Researcher: The target is the His-Xaa-Ser system protein HsxD from Pseudomonas, with this sequence: MSLSDTLVFDERLYDAQVLQKAAYRSINALTVDIVSDGGQLICALSSNIDVDEQSFLHAVQEFKKDALDYQLRHRLAIETLPIKNLILGLAFSKTGLTSE

The starting nanobody, numbered sequentially along its chain, is: EVQLLESGGGEVQPGGSLRLSCAASGFTFSDSTMSWYRQAPGKQREWVSTIDDDGDTRYAESVKGRFTISRDNAKNTLYLQMSSLRAEDTAVYYCARLDPDSLGHPGIYRLVWGQGTLVTVKP

A model of the two together, with the target as the first chain:
Amino acid sequence: MSLSDTLVFDERLYDAQVLQKAAYRSINALTVDIVSDGGQLICALSSNIDVDEQSFLHAVQEFKKDALDYQLRHRLAIETLPIKNLILGLAFSKTGLTSE
Amino acid sequence: EVQLLESGGGEVQPGGSLRLSCAASGFTFSDSTMSWYRQAPGKQREWVSTIDDDGDTRYAESVKGRFTISRDNAKNTLYLQMSSLRAEDTAVYYCARLDPDSLGHPGIYRLVWGQGTLVTVKP
């Protein structure tokens, strides 16, 4: 008998690719099905064969922690990109080589 | 403490209508985002519709135009009006509340389910 849980992530705060990365890290303990509906990322989590209840609950907590960590890293990468592009634009404009 | 009790299921002919109800207790219903899900025999549970605390509604493409979610905060009751029913709508329908995650992080929820009510569309 497999154990299951359903988590919902707000798409305004979480990206599907982040949840996919978290699901892959848990592949030994969990099967995760991710569906985007109604502005929400709906994750159906099921225990893999021979995973007991304590291990399942632990894996669900690790999945949430991984999602939080990967989303923070994802958001930081997005937020720093405009500064990087500005720095490069300024460096090239002084040499007259920038076309953009 | 959270209790969700679905009712209103039954047998109906194709093209027919049913209204499902979900009596809610154990939480502040008016502040909650509520949803309907369904599970057909041999299939995974699937999302049907959501209504937030402000009354904004969303629907799965398969039911859009045929189903209407609504709420009565005075009665702590969630509704699903189903019309133009088809054989593929046969399923156990579950009322669900989006429960804030135990870690307290914004944007992560755990679904809390009711017992379900069976809807059968027979030819």
């Amino acid at each position: 008998m497999s154990l299951s849980d359903t988590l919902v992530f707000d798409e305004r705060l979480y990206d599907a690719q982040v949840l996919q990365k978290a699901a892959y890290r848990s592949i030994n303990a969990l099967t995760v099905d991710i569906v985007s509906d109604g502005g929400q990322l709906i994750c159906a989590l099921s225990s893999n064969i021979d995973v007991d209840e304590q291990s399942f609950l632990h894996a669900v907590q690790e999945f949430k922690k991984d999602a939080l960590d990967y989303q923070l890293r994802h958001r930081l990468a997005i937020e720093t990109l405009p500064i990087k592009n500005l720095i490069l634009g300024l460096a090239f404009s002084k040499t007259g080589l920038t076309s953009e | 403490e959270v209790q969700l009790l679905e009712s209103g299921g039954g047998e109906v002919q194709p093209g027919g209508s049913l209204r499902l109800s979900c009596a809610a207790s154990g939480f502040t219903f008016s502040d909650s985002t509520m949803s309907w899900y369904r599970q057909a025999p041999g299939k995974q549970r699937e999302w049907v519709s959501t209504i937030d605390d402000d009354g904004d509604t969303r629907y799965a493409e398969s039911v859009k135009g045929r189903f209407t979610i609504s709420r009565d905060n005075a009665k702590n009751t969630l509704y699903l009006q189903m019309s133009s029913l088809r054989a593929e709508d046969t399923a156990v329908y579950y009322c669900a509340r989006l429960d804030p995650d135990s870690l307290g992080h914004p944007g992560i929820y755990r679904l809390v389910w009711g017992q379900g009510t069976l809807v059968t569309v027979k030819p």

Modeller: All structures and binding effects here come from computation, not measurement.

Researcher: What do His105Leu and Arg110His do together in the binder's CDR3?

Modeller: They are predicted to leave binding about the same, so the parent stays. Position 105 shifts from the target's Leu68 to its Lys64, while position 110 trades a salt bridge with target Asp5 for a hydrogen bond. Elsewhere, binder Pro106 gains a backbone hydrogen bond to target Tyr14, and some packing against target Ile42 and Val8 disappears. The gains and losses may cancel.

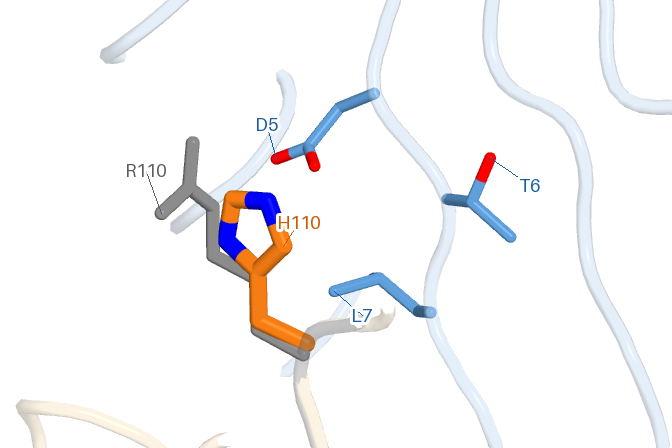
Arg110His beside target Asp5, Thr6 and Leu7, with the old side chain gray, the new one orange and target residues blue. In every panel, a dashed line is a polar contact in that particular model; only those that persist from model to model count as bonds in the text.

Researcher: What about Arg58His in CDR2 with Ile108Thr in CDR3?

Modeller: That pair is predicted to weaken binding greatly. In the parent, Arg58 hydrogen-bonds to the backbone of target Gly38, and Ile108 nestles against target Phe9, Tyr14, Lys64 and Leu68. Smaller, polar threonine probably suits that largely hydrophobic patch poorly, but the mutant cannot be placed reliably, and neither mutation can be blamed alone.

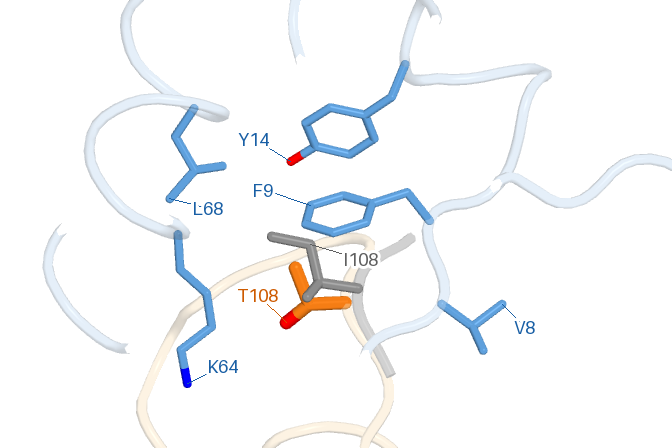
Ile108Thr laid onto the parent's pose, near target Phe9, Tyr14, Lys64 and Leu68.

Researcher: And Asp101Tyr with Gly107Leu, both in CDR3?

Modeller: Together they are expected to hurt badly. The parent's Asp101 forms a salt bridge with target Lys64, and its Gly107 makes a backbone-to-backbone hydrogen bond with target Asp10. The mutant removes the charge at one site and adds bulk at the other. Either could matter, and its pose is uncertain.

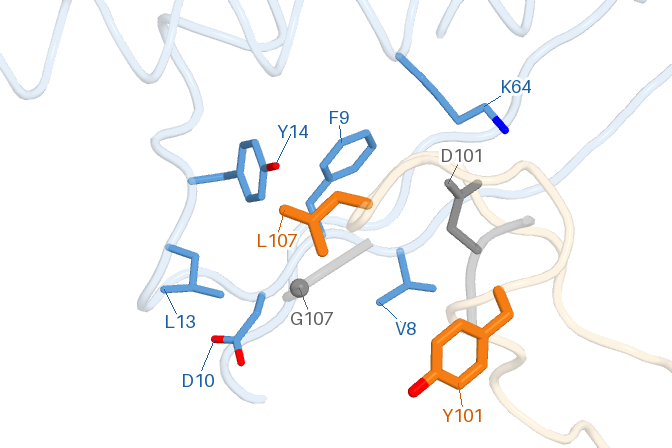
Gly107Leu and Asp101Tyr overlaid on the parent's pose, near target Asp10, Leu13, Tyr14 and Lys64.

Researcher: How does Gly107Ser fare alone?

Modeller: It is predicted to impair binding severely, leaving no dependable pose. Serine could in principle keep the backbone bond to target Asp10, so the inference is that this spot needs glycine's flexibility or its lack of a side chain.

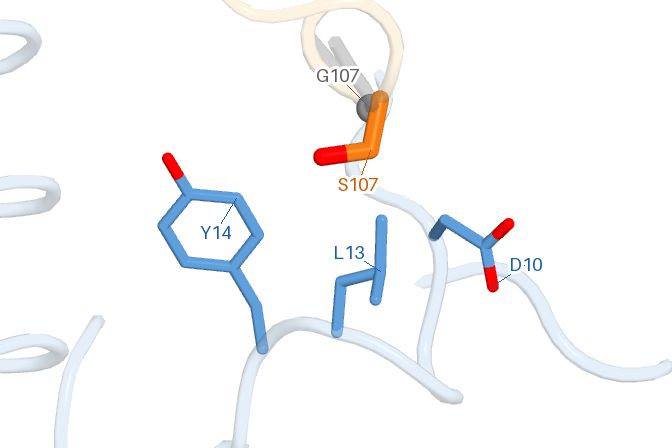
Gly107Ser beside target Asp10, Leu13 and Tyr14.

Researcher: What happens with Gly107Ala plus Tyr109Ser, also in CDR3?

Modeller: Binding is predicted to weaken sharply. The parent's Tyr109 lies against target Val8 and pairs with its backbone. Serine gives up the ring, while alanine adds a methyl group at the binder's link to target Asp10. The mutant's placement is unclear, and the two effects cannot be separated.

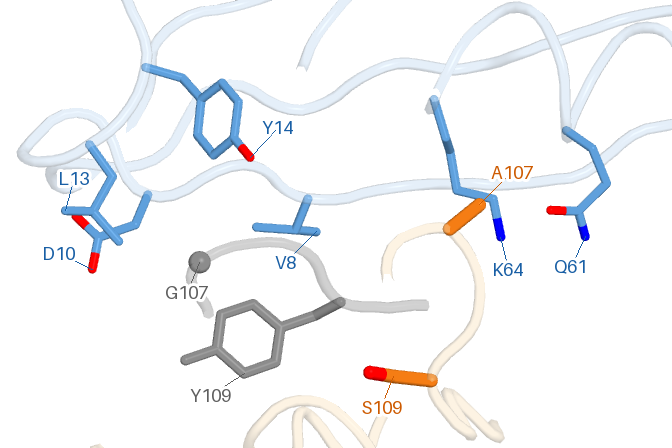
Gly107Ala and Tyr109Ser on the parent's pose, near target Val8, Asp10, Leu13 and Tyr14.

Researcher: What does Leu98Thr do at the base of CDR3?

Modeller: It is expected to hurt. Leu98 only grazes target Val8 and Gln40, yet with threonine the nanobody has no trustworthy pose. Such light contacts explain little, though leucine's hydrophobic bulk may support the loop.

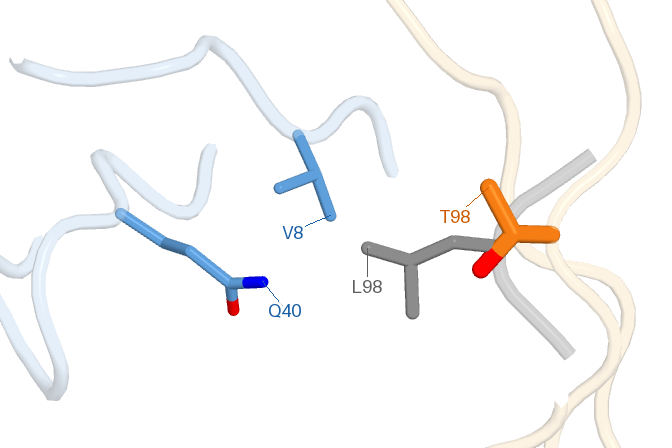
Leu98Thr near target Val8 and Gln40.

Researcher: And Arg58Ser by itself?

Modeller: This mutation is predicted to impair binding. The new arrangement is uncertain, but serine is probably too short to reach the backbone of target Gly38 as arginine does.

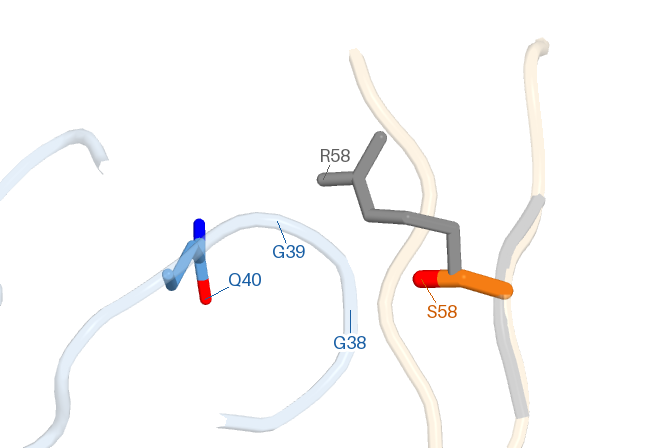
Arg58Ser laid onto the parent's pose, beside target Gly38, Gly39 and Gln40.

Researcher: What about Asp101Tyr alone?

Modeller: It is predicted to weaken binding, though less than when paired with Gly107Leu. No reliable pose emerges. Neutral tyrosine cannot form aspartate's salt bridge with target Lys64, and its bulky ring may also fit poorly.

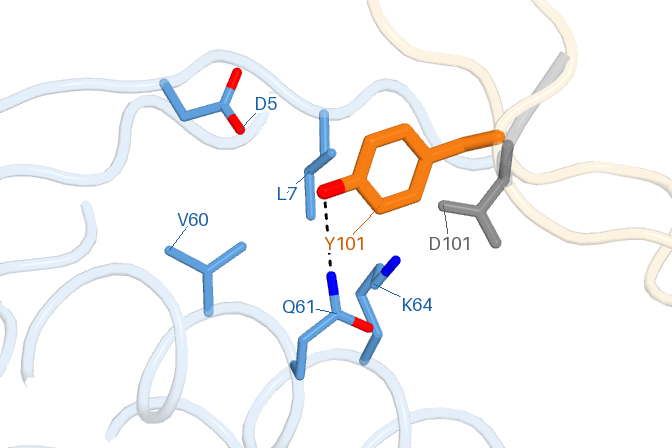
Asp101Tyr near target Leu7, Val60, Gln61 and Lys64.

Researcher: How does Gly107Lys compare with the parent?

Modeller: Lysine is expected to hurt, and the pose is too uncertain to tell whether the bond to target Asp10 survives. The penalty is milder than serine's, so size alone cannot explain the pattern. Losing a backbone shape that glycine allows would fit all the replacements.

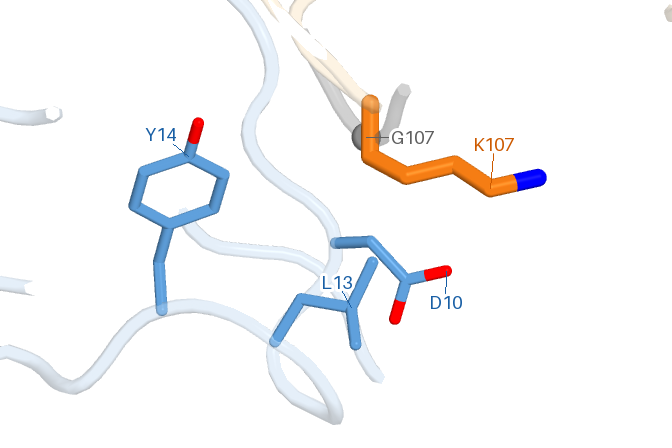
Gly107Lys beside target Asp10, Leu13 and Tyr14.

Researcher: And Tyr109Lys?

Modeller: That is predicted to impair binding, with the mutant's placement unresolved. Lysine retains the backbone groups that pair with target Val8, but a flexible, charged side chain probably covers that hydrophobic residue less well than an aromatic ring.

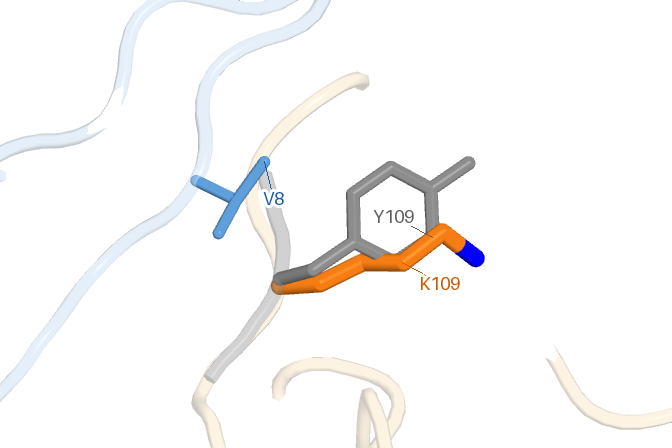
Tyr109Lys next to target Val8.

Researcher: What does Ser102Glu do in CDR3?

Modeller: It is predicted to strengthen binding greatly, and this mutant becomes the parent. Serine makes no lasting contact, whereas glutamate hydrogen-bonds to target Gln61 and forms a salt bridge with target Lys64. Its extra reach and negative charge appear well matched to this face of the target's helix.

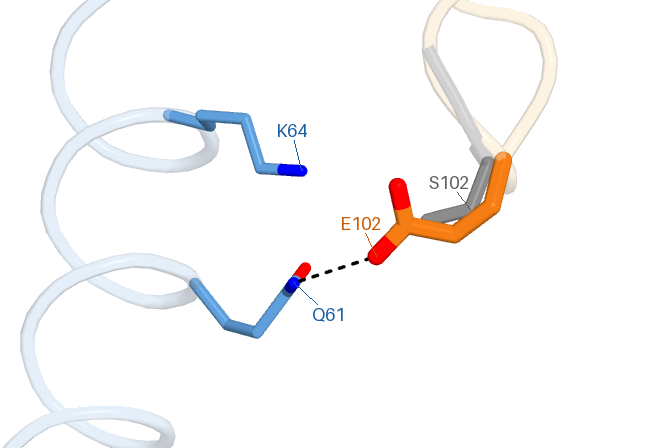
Ser102Glu with target Gln61 and Lys64.

Researcher: What about Asp99Glu in the same loop?

Modeller: It is expected to help, and joins Ser102Glu in the parent. Neither side chain steadily touches the target, so the contacts do not explain the gain. Carrying the same charge one carbon farther out might influence the loop's shape.

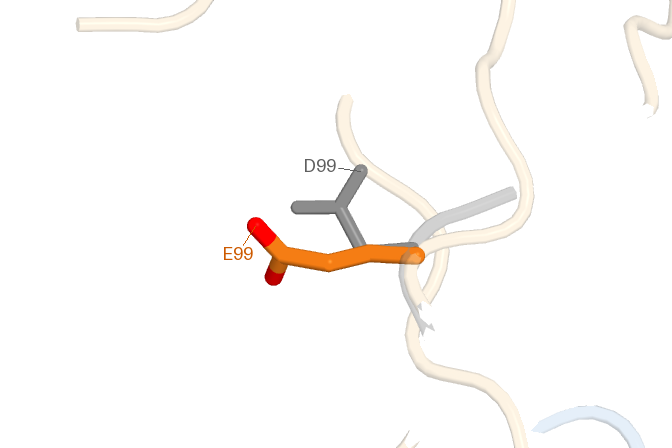
Asp99Glu, with no target residue close enough to be drawn.

Researcher: And Leu103Glu, also in CDR3?

Modeller: Binding is predicted to weaken, so leucine stays. It has no persistent target contact, and glutamate merely brushes target Gln61. Another negative charge beside the binder's Asp101 and Glu102, without a positive partner, may be unfavorable.

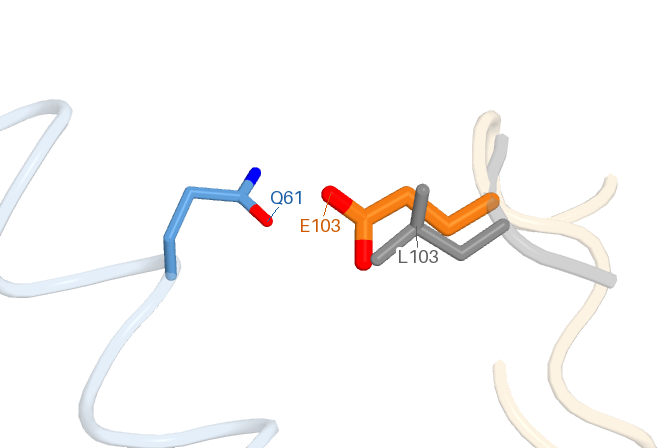
Leu103Glu near target Gln61.

Researcher: How do Thr50Val and Asp54Gly fare together in CDR2?

Modeller: They are predicted to improve binding, and both enter the parent. Position 50 only skims target Gln40 before and after, and position 54 has no steady contact either way. Valine swaps a hydroxyl for a methyl, and glycine removes a charge and frees the backbone. The contacts do not account for the gain, and neither mutation can take sole credit.

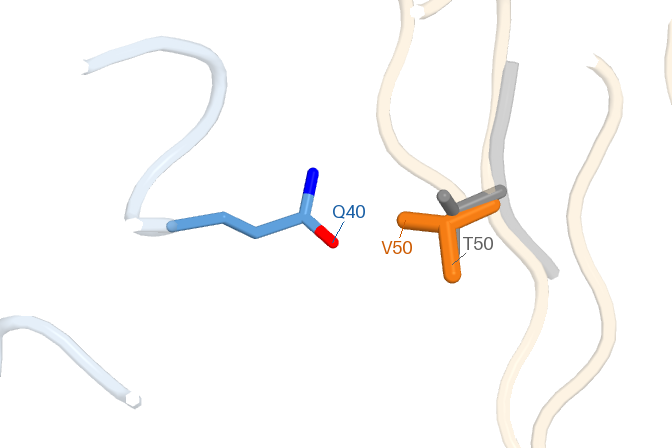
Thr50Val beside target Gln40.

Researcher: What does Asp101Glu do?

Modeller: It is predicted to impair binding severely and is not kept. Glutamate retains the salt bridge with target Lys64 and also rests against it. However, binder Arg110 loses its packing and salt bridge with target Asp5, and binder Ile108 shifts from target Lys64 to Leu68. Binder Arg58 gains packing against target Gly38. The longer side chain may preserve its own pairing at the expense of the rest of CDR3.

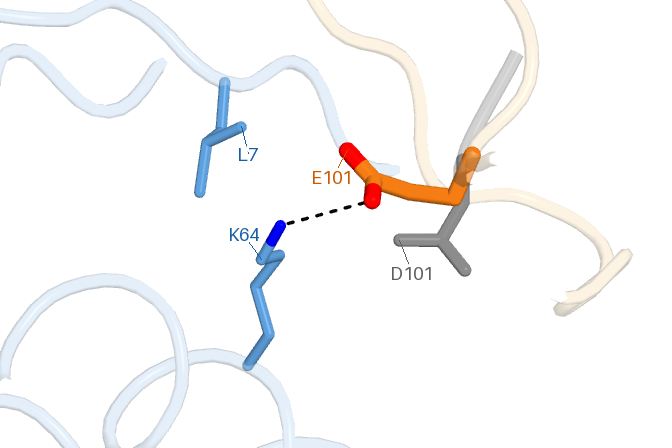
Asp101Glu with target Leu7 and Lys64.

Researcher: And His105Asp?

Modeller: It is expected to hurt badly, so histidine stays. Histidine leans on target Leu68, while aspartate holds no steady contact, and binder Arg110 also loses packing against target Asp5. Since leucine is tolerated here alongside Arg110His, the trouble may be a short, charged side chain facing a hydrophobic surface.

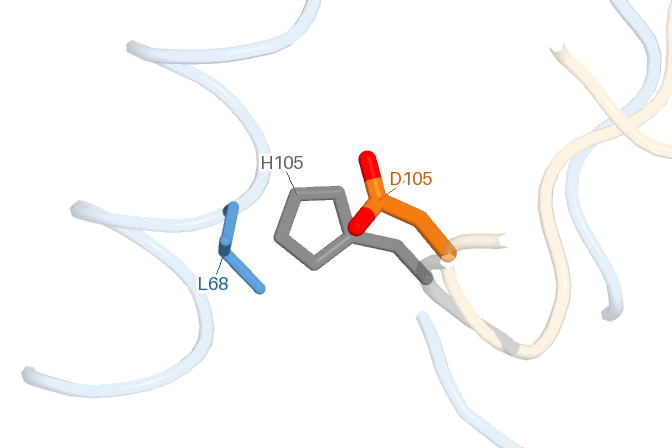
His105Asp near target Leu68.

Researcher: Which design is best overall?

Modeller: The one carrying Thr50Val, Asp54Gly, Asp99Glu and Ser102Glu. Together they are predicted to strengthen binding greatly over the start, with a confidently modelled interface. Its sequence is: EVQLLESGGGEVQPGGSLRLSCAASGFTFSDSTMSWYRQAPGKQREWVSVIDDGGDTRYAESVKGRFTISRDNAKNTLYLQMSSLRAEDTAVYYCARLEPDELGHPGIYRLVWGQGTLVTVKP

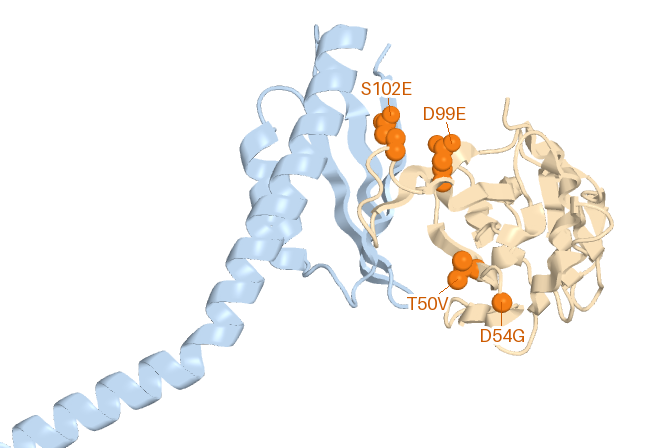
The final complex, with the target pale blue, the binder pale orange and side chains that differ from the start as orange spheres.

Researcher: So what does this target want from a binder?

Modeller: The predictions favor a CDR3 running along the target's strand, with the backbones of binder Gly107, Tyr109 and Leu111 bonded to target Asp10, Val8 and Thr6, respectively. Hydrophobic or aromatic side chains surround that pairing: binder Ile108 against target Phe9 and Tyr14, binder Tyr109 and Leu98 against target Val8, and binder His105 against target Leu68. The framework's Tyr37, Trp47 and Trp113 add packing, though no mutant tests them.

They also favor polar side chains of suitable length. Binder Asp101 pairs with target Lys64, binder Arg110 with target Asp5, and binder Arg58 with the backbone of target Gly38. Binder Glu102 hydrogen-bonds to target Gln61, although its salt bridge is absent from the final model. Glutamate at binder position 99 and the Val50 and Gly54 pair are preferred for unclear reasons.

In the binder, the predictions argue against replacing Gly107, lengthening or neutralizing Asp101, shortening Arg58, putting polar residues in place of Leu98 or Tyr109, and adding negative charge at positions 103 or 105.